Engineer: The surface this minibinder covers is a largely hydrophobic stretch of strands and flanking loops on an IS110-like transposase N-terminal domain-containing protein from bacteria.

The target is: MNYKQNEKINQVKESTLVVGIDIGSTTQHARAFDWRGIELGKVFPFSNSREGFESFKAWMQHLQDKYKKLDAIVGIEPTGHYWFDLGAYLEDEGILLVMVNPYAVKQTGQ

The 80-residue starting binder is: MSLSKIKDFADFFVKRFLGTEVGQILGMNAVNSYTLEDRKEFLKLLKKARKEFEKKYGKKAKEGLKMFDDFIKKVEKAIQ

Predicted structure:
Amino acid sequence: MNYKQNEKINQVKESTLVVGIDIGSTTQHARAFDWRGIELGKVFPFSNSREGFESFKAWMQHLQDKYKKLDAIVGIEPTGHYWFDLGAYLEDEGILLVMVNPYAVKQTGQ
Amino acid sequence: MSLSKIKDFADFFVKRFLGTEVGQILGMNAVNSYTLEDRKEFLKLLKKARKEFEKKYGKKAKEGLKMFDDFIKKVEKAIQ
């Protein structure tokens, strides 16, 4: 076991901002929580566009500054394909994205 | 914590995190901060969500169902 696996196990610390996004066809709604599940700030709507993704990043960074959060984890329910552009944006920005995988088929290719 | 906030977190958590290792950590952080009564309410909501998850994805979603069941067991232990 190395540092990456330990980092994954300890990803939710007091300094972690936890962000969940409700994916819609045109509008996404982001909510932020602390490490114990207490909501921080208000729901933030943003469009499925570069401008929307940049406003989401700024909103997230503002909460990180305000609540002294050093890293962030974004979680989504991956329904349909509407999240694909957001997912690519988050990956390019180095923002950790986690998704529920009900079948765990990714590792086996099945 | 108020009942509405527990229900709201439960809905947020199960849809986006529960099926992940990160979610196991987040969920137990929340549960550990709860009173006994709040843990019982959260458990009730989890069991309902587990039924809805199985209805949506079918019994073939074995890894997701296992992660639900494993987390429910942890919460039950925290109520003991």
């Amino acid at each position: 076991m190395n540092y990456k696996q330990n980092e994954k196990i300890n990803q939710v610390k007091e300094s972690t901002l936890v962000v969940g996004i409700d994916i819609g066809s045109t509008t996404q709604h982001a909510r932020a929580f602390d490490w114990r599940g207490i909501e921080l700030g208000k729901v933030f709507p943003f469009s499925n566009s570069r401008e929307g993704f940049e406003s989401f990043k700024a909103w997230m960074q503002h909460l990180q500054d305000k609540y002294k959060k050093l890293d962030a984890i974004v979680g989504i329910e991956p329904t349909g394909h509407y999240w694909f552009d957001l997912g690519a944006y988050l990956e390019d920005e180095g923002i950790l994205l986690v998704m529920v995988n009900p079948y765990a088929v990714k590792q086996t290719g099945q | 914590m108020s009942l509405s906030k527990i229900k709201d977190f439960a809905d947020f958590f199960v849809k986006r995190f529960l099926g992940t290792e990160v979610g196991q950590i987040l969920g137990m952080n929340a549960v550990n901060s709860y009173t006994l009564e709040d843990r019982k309410e959260f458990l009730k909501l989890l069991k309902k969500a587990r039924k809805e998850f199985e209805k949506k994805y079918g019994k073939k979603a074995k890894e997701g169902l296992k992660m639900f069941d494993d987390f429910i067991k942890k919460v039950e232990k925290a109520i003991q």

How do they meet?

Analyst: Binder helix 1 lies across the strands, with the other helices reaching the loops. Every structure and outcome here is computed, not measured. Each mutant is compared with the template, the best design so far.

Engineer: Does histidine in place of the binder's Val22 improve binding?

Analyst: Yes, an improvement is predicted. On helix 2, valine touches only target Ile73. Histidine also reaches Asn10, Val12, Leu96 and Val98, and hydrogen-bonds to the Asn10 backbone. Its ring seems to fill this site better, and it joins the template.

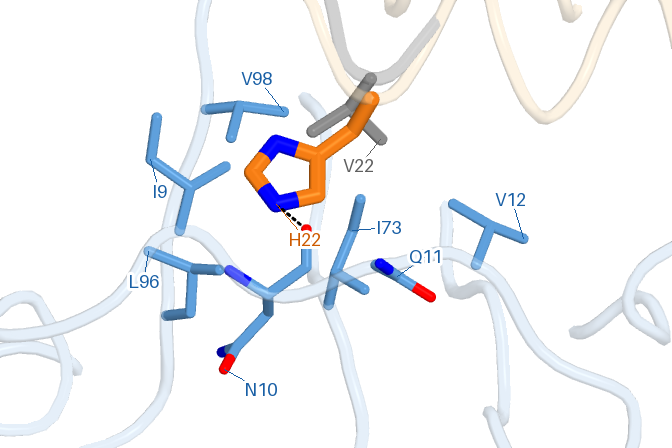
Histidine (orange) in place of Val22 (gray), with target residues in blue, including Asn10, Ile73 and Val98. The close-ups each come from a single predicted structure, whose polar contacts are dashed; the text counts only contacts that most of the models share.

Engineer: Does isoleucine in place of His22 reduce affinity?

Analyst: Yes, predicted affinity falls. Isoleucine keeps target Ile73 and Val98 but loses Asn10, Val12 and Leu96, and its side chain cannot hydrogen-bond. Hydrophobicity alone appears insufficient, so histidine stays.

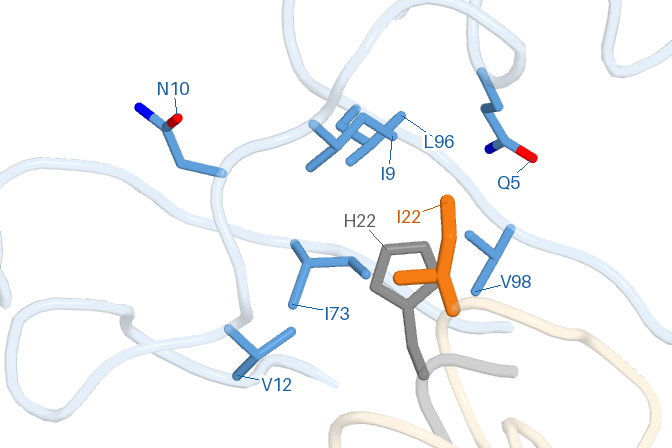
Isoleucine in place of His22, near target Asn10, Ile73 and Val98.

Engineer: What follows from tryptophan in place of Asn29 and leucine in place of Lys62?

Analyst: Far weaker engagement is expected, with no reliable placement of the binder. Asn29 in the template hydrogen-bonds to the backbones of target Val12 and Trp35, while Lys62 only grazes Pro102. Losing those bonds may matter, but neither edit is isolated.

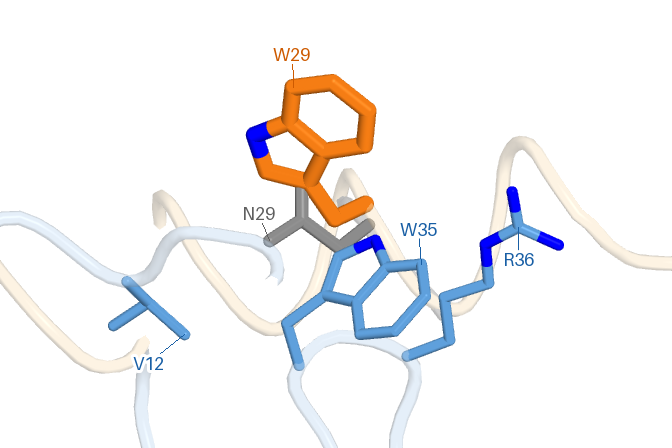
Tryptophan in place of Asn29, overlaid on the template's pose near target Val12 and Trp35.

Engineer: Is isoleucine in place of Val14, with arginine in place of Lys15, an improvement?

Analyst: No, modelled binding is about the same. Either residue at 14 just brushes target Val100. Arginine adds a salt bridge to target Glu77, but changes elsewhere, including binder Thr20 leaving target Val98, may offset it. Neither edit is kept.

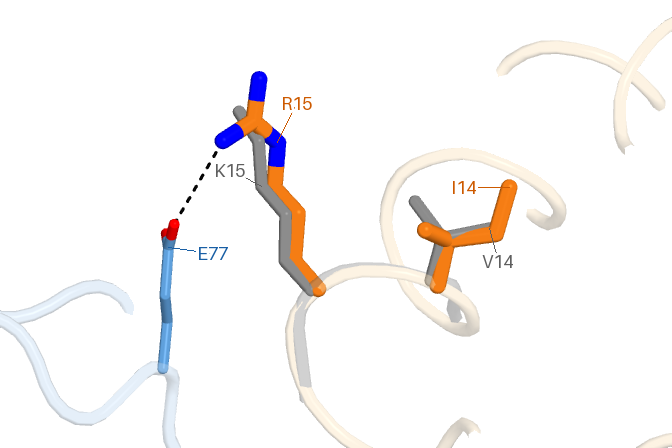
Isoleucine in place of Val14 and arginine in place of Lys15, with target Glu77.

Engineer: Do glutamate in place of Leu26 and glycine in place of Ser33 lower affinity?

Analyst: Yes, sharply in the prediction, and no dependable complex emerges. Leu26 normally rests against target Val12, Val18 and Trp35, and Ser33 against Arg36. Burying a charge could be costly, and glycine could loosen the helix, but their effects cannot be separated.

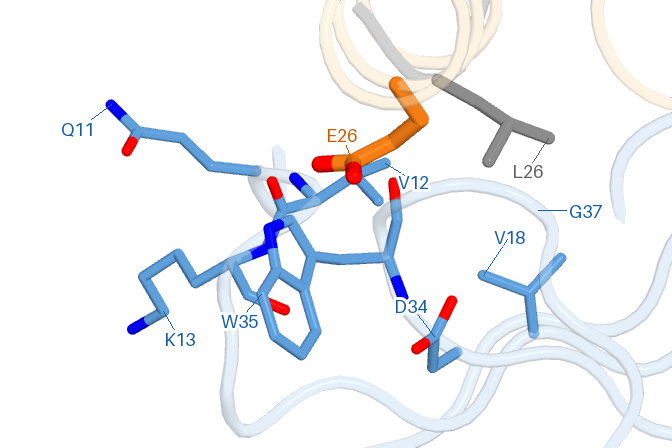
Glutamate in place of Leu26, overlaid on the template's pose near target Val12, Val18 and Trp35.

Engineer: Predict the consequence of isoleucine in place of Phe17.

Analyst: Much weaker engagement is expected. The phenyl ring on helix 1 spans target Val18, Ile73, Val74, Gly75 and Val98, and with isoleucine the binder's position becomes uncertain. A shorter, branched side chain probably cannot cover that patch.

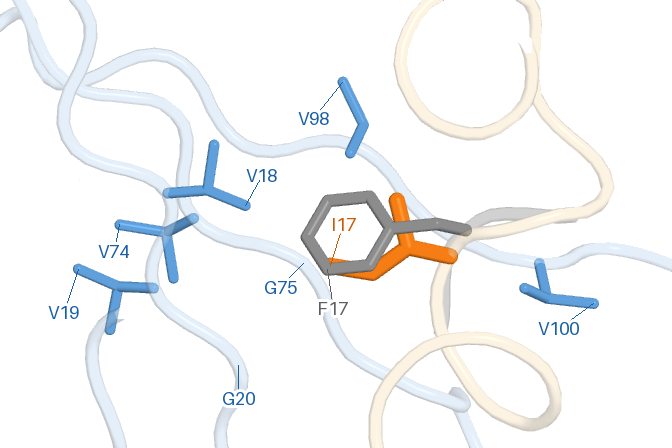
Isoleucine in place of Phe17, near target Val18, Gly75 and Val98.

Engineer: Does leucine in place of Ile25 improve binding?

Analyst: No, it is a large predicted regression. Leucine retains isoleucine's contact with target Val12 and adds Gln11, while binder Thr20 loses target Val98. These modest shifts do not explain so large a drop.

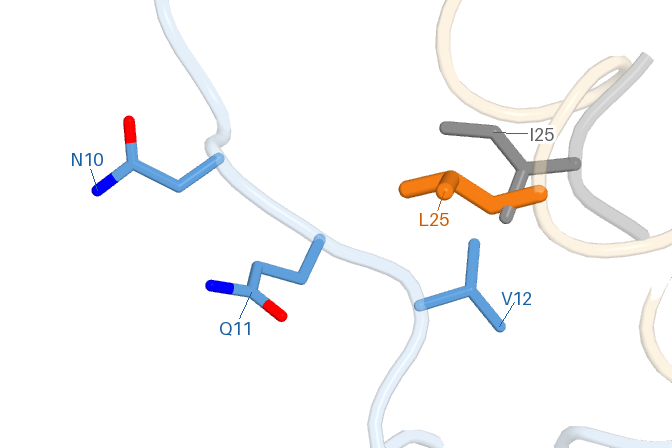
Leucine in place of Ile25, beside target Gln11 and Val12.

Engineer: Does glutamate in place of Gly64 reduce affinity?

Analyst: No, computed affinity stays about level. Both residues, on helix 4, merely skim target Asn101 and Pro102, so the charge probably stays in water. The template keeps glycine.

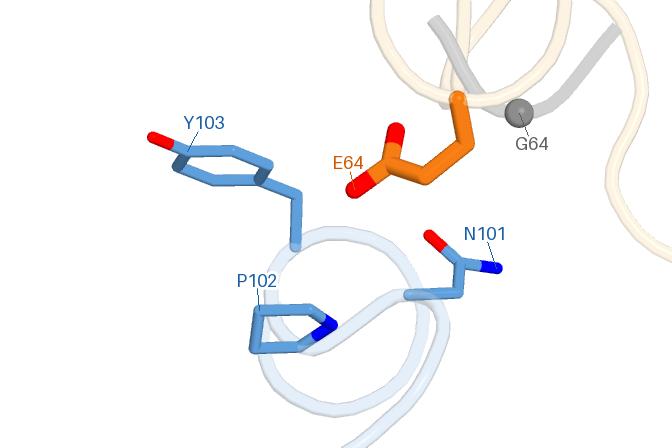
Glutamate in place of Gly64, near target Asn101 and Pro102.

Engineer: What do you expect from phenylalanine in place of Arg16 and lysine in place of Arg39?

Analyst: Stronger engagement is predicted. Phe16 gives up arginine's hydrogen bond to the target's Ile21 backbone, keeps Gly20, Gly75 and Ile76, and adds packing against Ile21 and Asp22. Those glycines plausibly leave a flat seat for a ring. Binder Lys15 also gains a salt bridge to target Asp22. Position 39 makes no lasting contact either way, though its contribution cannot be excluded. Both edits enter the template.

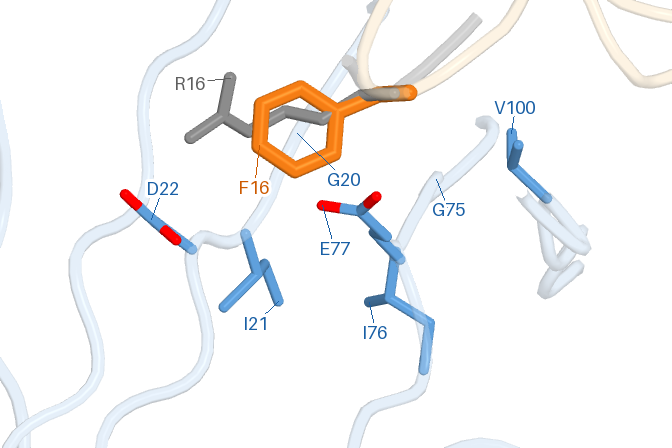
Phenylalanine in place of Arg16, near target Gly20, Asp22 and Gly75.

Engineer: Is leucine in place of Gly19 an improvement?

Analyst: Yes, modelled binding improves. This loop glycine hardly reaches target Val100, whereas leucine settles against it, probably burying more hydrophobic surface. Binder Tyr57 also gains a hydrogen bond to target Glu77. Leu19 is carried forward.

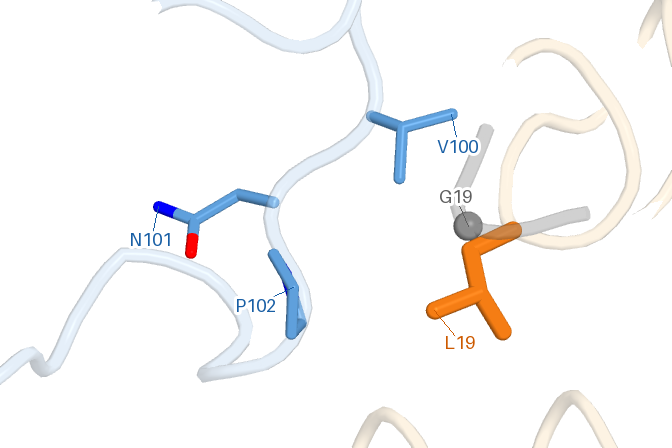
Leucine in place of Gly19, near target Val100 and Pro102.

Engineer: Does serine in place of His22 cost affinity?

Analyst: Yes, predicted affinity drops. In this template histidine lies against target Ile73, Leu96 and Val98, while serine makes only glancing contacts. Polarity without the ring's bulk seems inadequate.

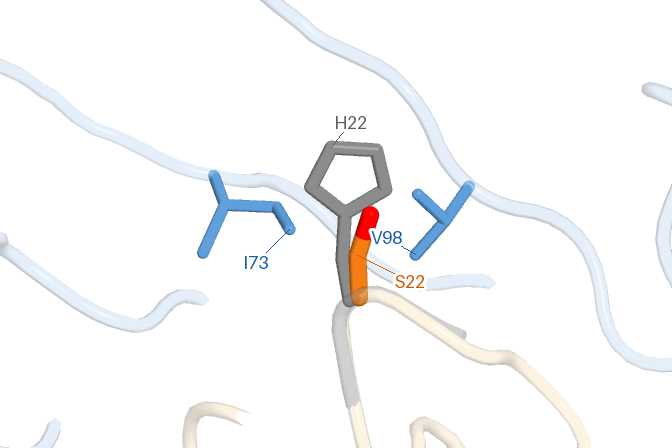
Serine in place of His22, with the template overlaid on the new pose, near target Ile73 and Val98.

Engineer: What does arginine in place of Ser33 do to engagement?

Analyst: It is expected to weaken greatly. Both residues touch target Trp35, but binder Tyr34 loses its hydrogen bond to the target's Arg36 backbone. Bulk or like charge near Arg36 may be responsible, though the contacts do not settle it.

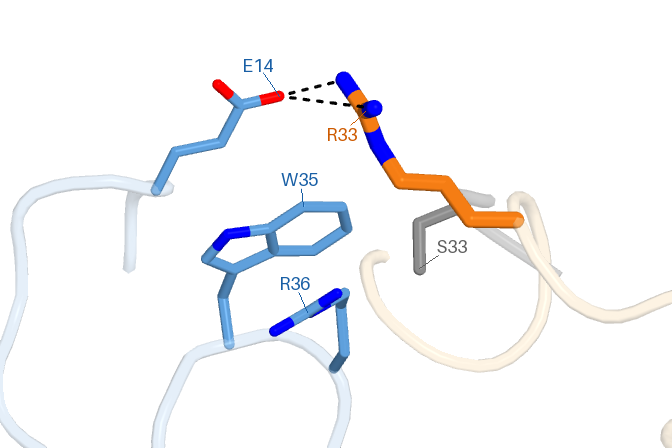
Arginine in place of Ser33, near target Trp35 and Arg36.

Engineer: Does methionine in place of Phe17 improve binding?

Analyst: No, a large regression is predicted. Of the ring's broad footprint on the target strands, only Val18 remains. A flexible chain apparently cannot replace a flat aromatic face.

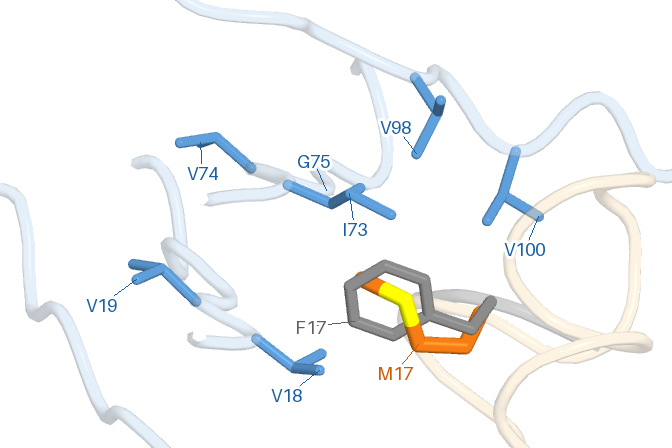
Methionine in place of Phe17, near target Val18, Ile73 and Val98.

Engineer: Does lysine in place of Glu21 reduce affinity?

Analyst: No, computed affinity is essentially unchanged. Neither side chain holds a steady contact with the target, which probably explains why reversing the charge matters little. Glu21 stays.

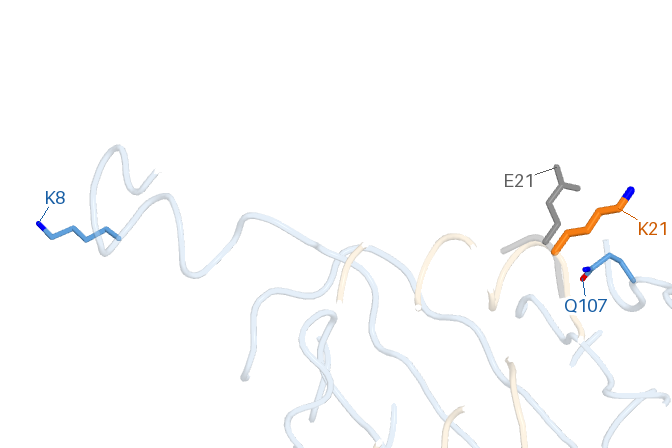
Lysine in place of Glu21, with target Lys8 and Gln107.

Engineer: Predict the effect of glycine in place of Asn29 and proline in place of Ala30.

Analyst: Engagement is expected to be far weaker, with no convincing bound arrangement. In the template, Asn29 hydrogen-bonds to the target's Val12 backbone and Ala30 meets Arg36. Both replacements tend to destabilize helices, so either could disturb helix 2.

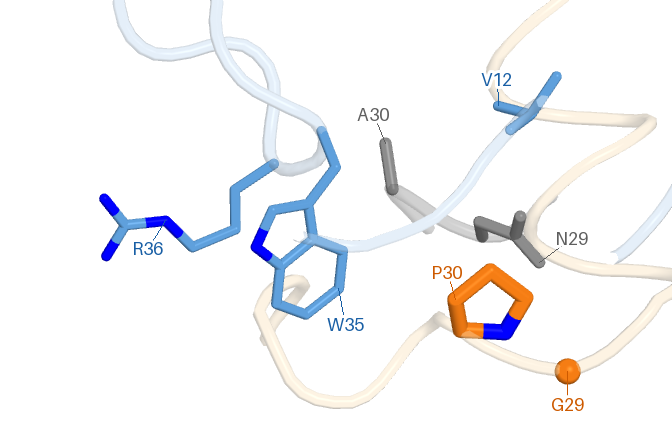
Glycine in place of Asn29 and proline in place of Ala30, overlaid on the template's pose near target Val12 and Arg36.

Engineer: Is glutamate in place of Ile25 an improvement?

Analyst: No, predicted binding regresses. Isoleucine now only brushes target Val12, and glutamate finds no stable partner. Since leucine also loses ground here, isoleucine's shape may matter, but the contacts say little.

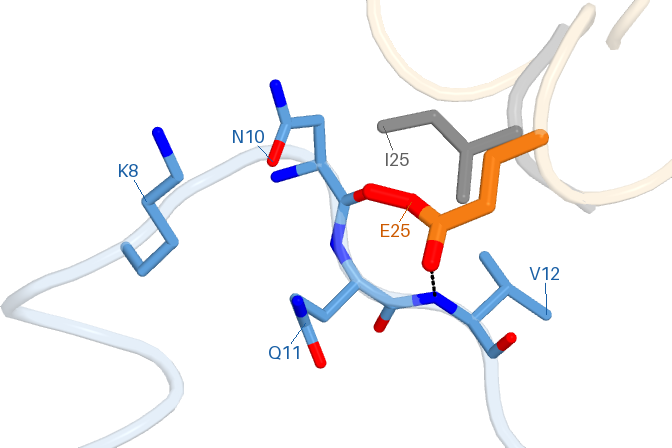
Glutamate in place of Ile25, near target Gln11 and Val12.

Engineer: Does leucine in place of Phe17 lower affinity?

Analyst: Yes, modelled affinity falls steeply. Like methionine, leucine retains only target Val18, and binder His22 also loses target Val98. All three replacements point to a need for the ring.

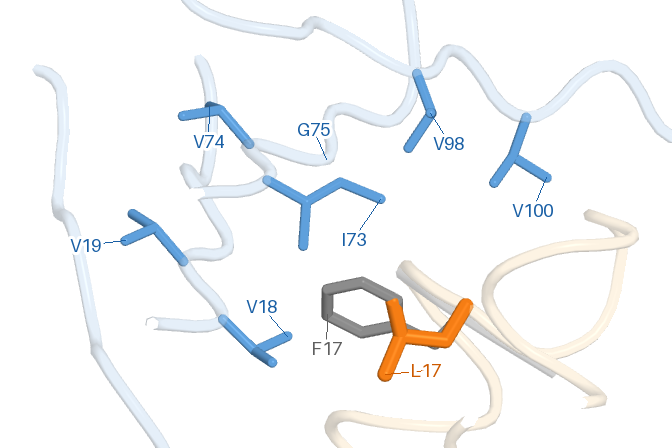
Leucine in place of Phe17, near target Val18, Gly75 and Val98.

Engineer: Which design comes out best?

Analyst: The template carrying Phe16, Leu19, His22 and Lys39, which is predicted to bind far better than the start, with a confidently modelled interface.

Its sequence is: MSLSKIKDFADFFVKFFLLTEHGQILGMNAVNSYTLEDKKEFLKLLKKARKEFEKKYGKKAKEGLKMFDDFIKKVEKAIQ

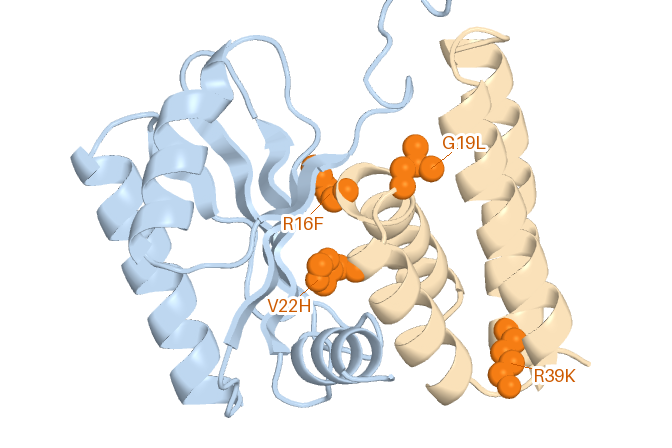
The final complex, with the target pale blue, the binder pale orange and the changed side chains as orange spheres.

Engineer: What does this target want from a binder?

Analyst: The predictions favor aromatic rings on helix 1 over the target's glycine- and valine-rich strands. Binder Phe17 has the clearest support, while Phe16 comes from a paired edit, and Phe9 and Phe12 make contacts but are untested. They also favor leucine at 19 against target Val100, and histidine at 22 against target Ile73, Leu96 and Val98. Around that core, binder Asp8 and Lys15 pair with target Arg31 and Asp22, and binder Tyr57 lies against target Pro102 and Tyr103.

On helix 2, the predictions favor keeping Ile25 and Ser33 and, on the evidence of paired edits, hydrophobic Leu26, hydrogen-bonding Asn29 and Ala30. They argue against aliphatic replacements at 17, smaller side chains at 22, leucine or glutamate at 25, arginine at 33, and probably helix breakers along this stretch. The charge changes at binder positions 21 and 64 offer no predicted gain.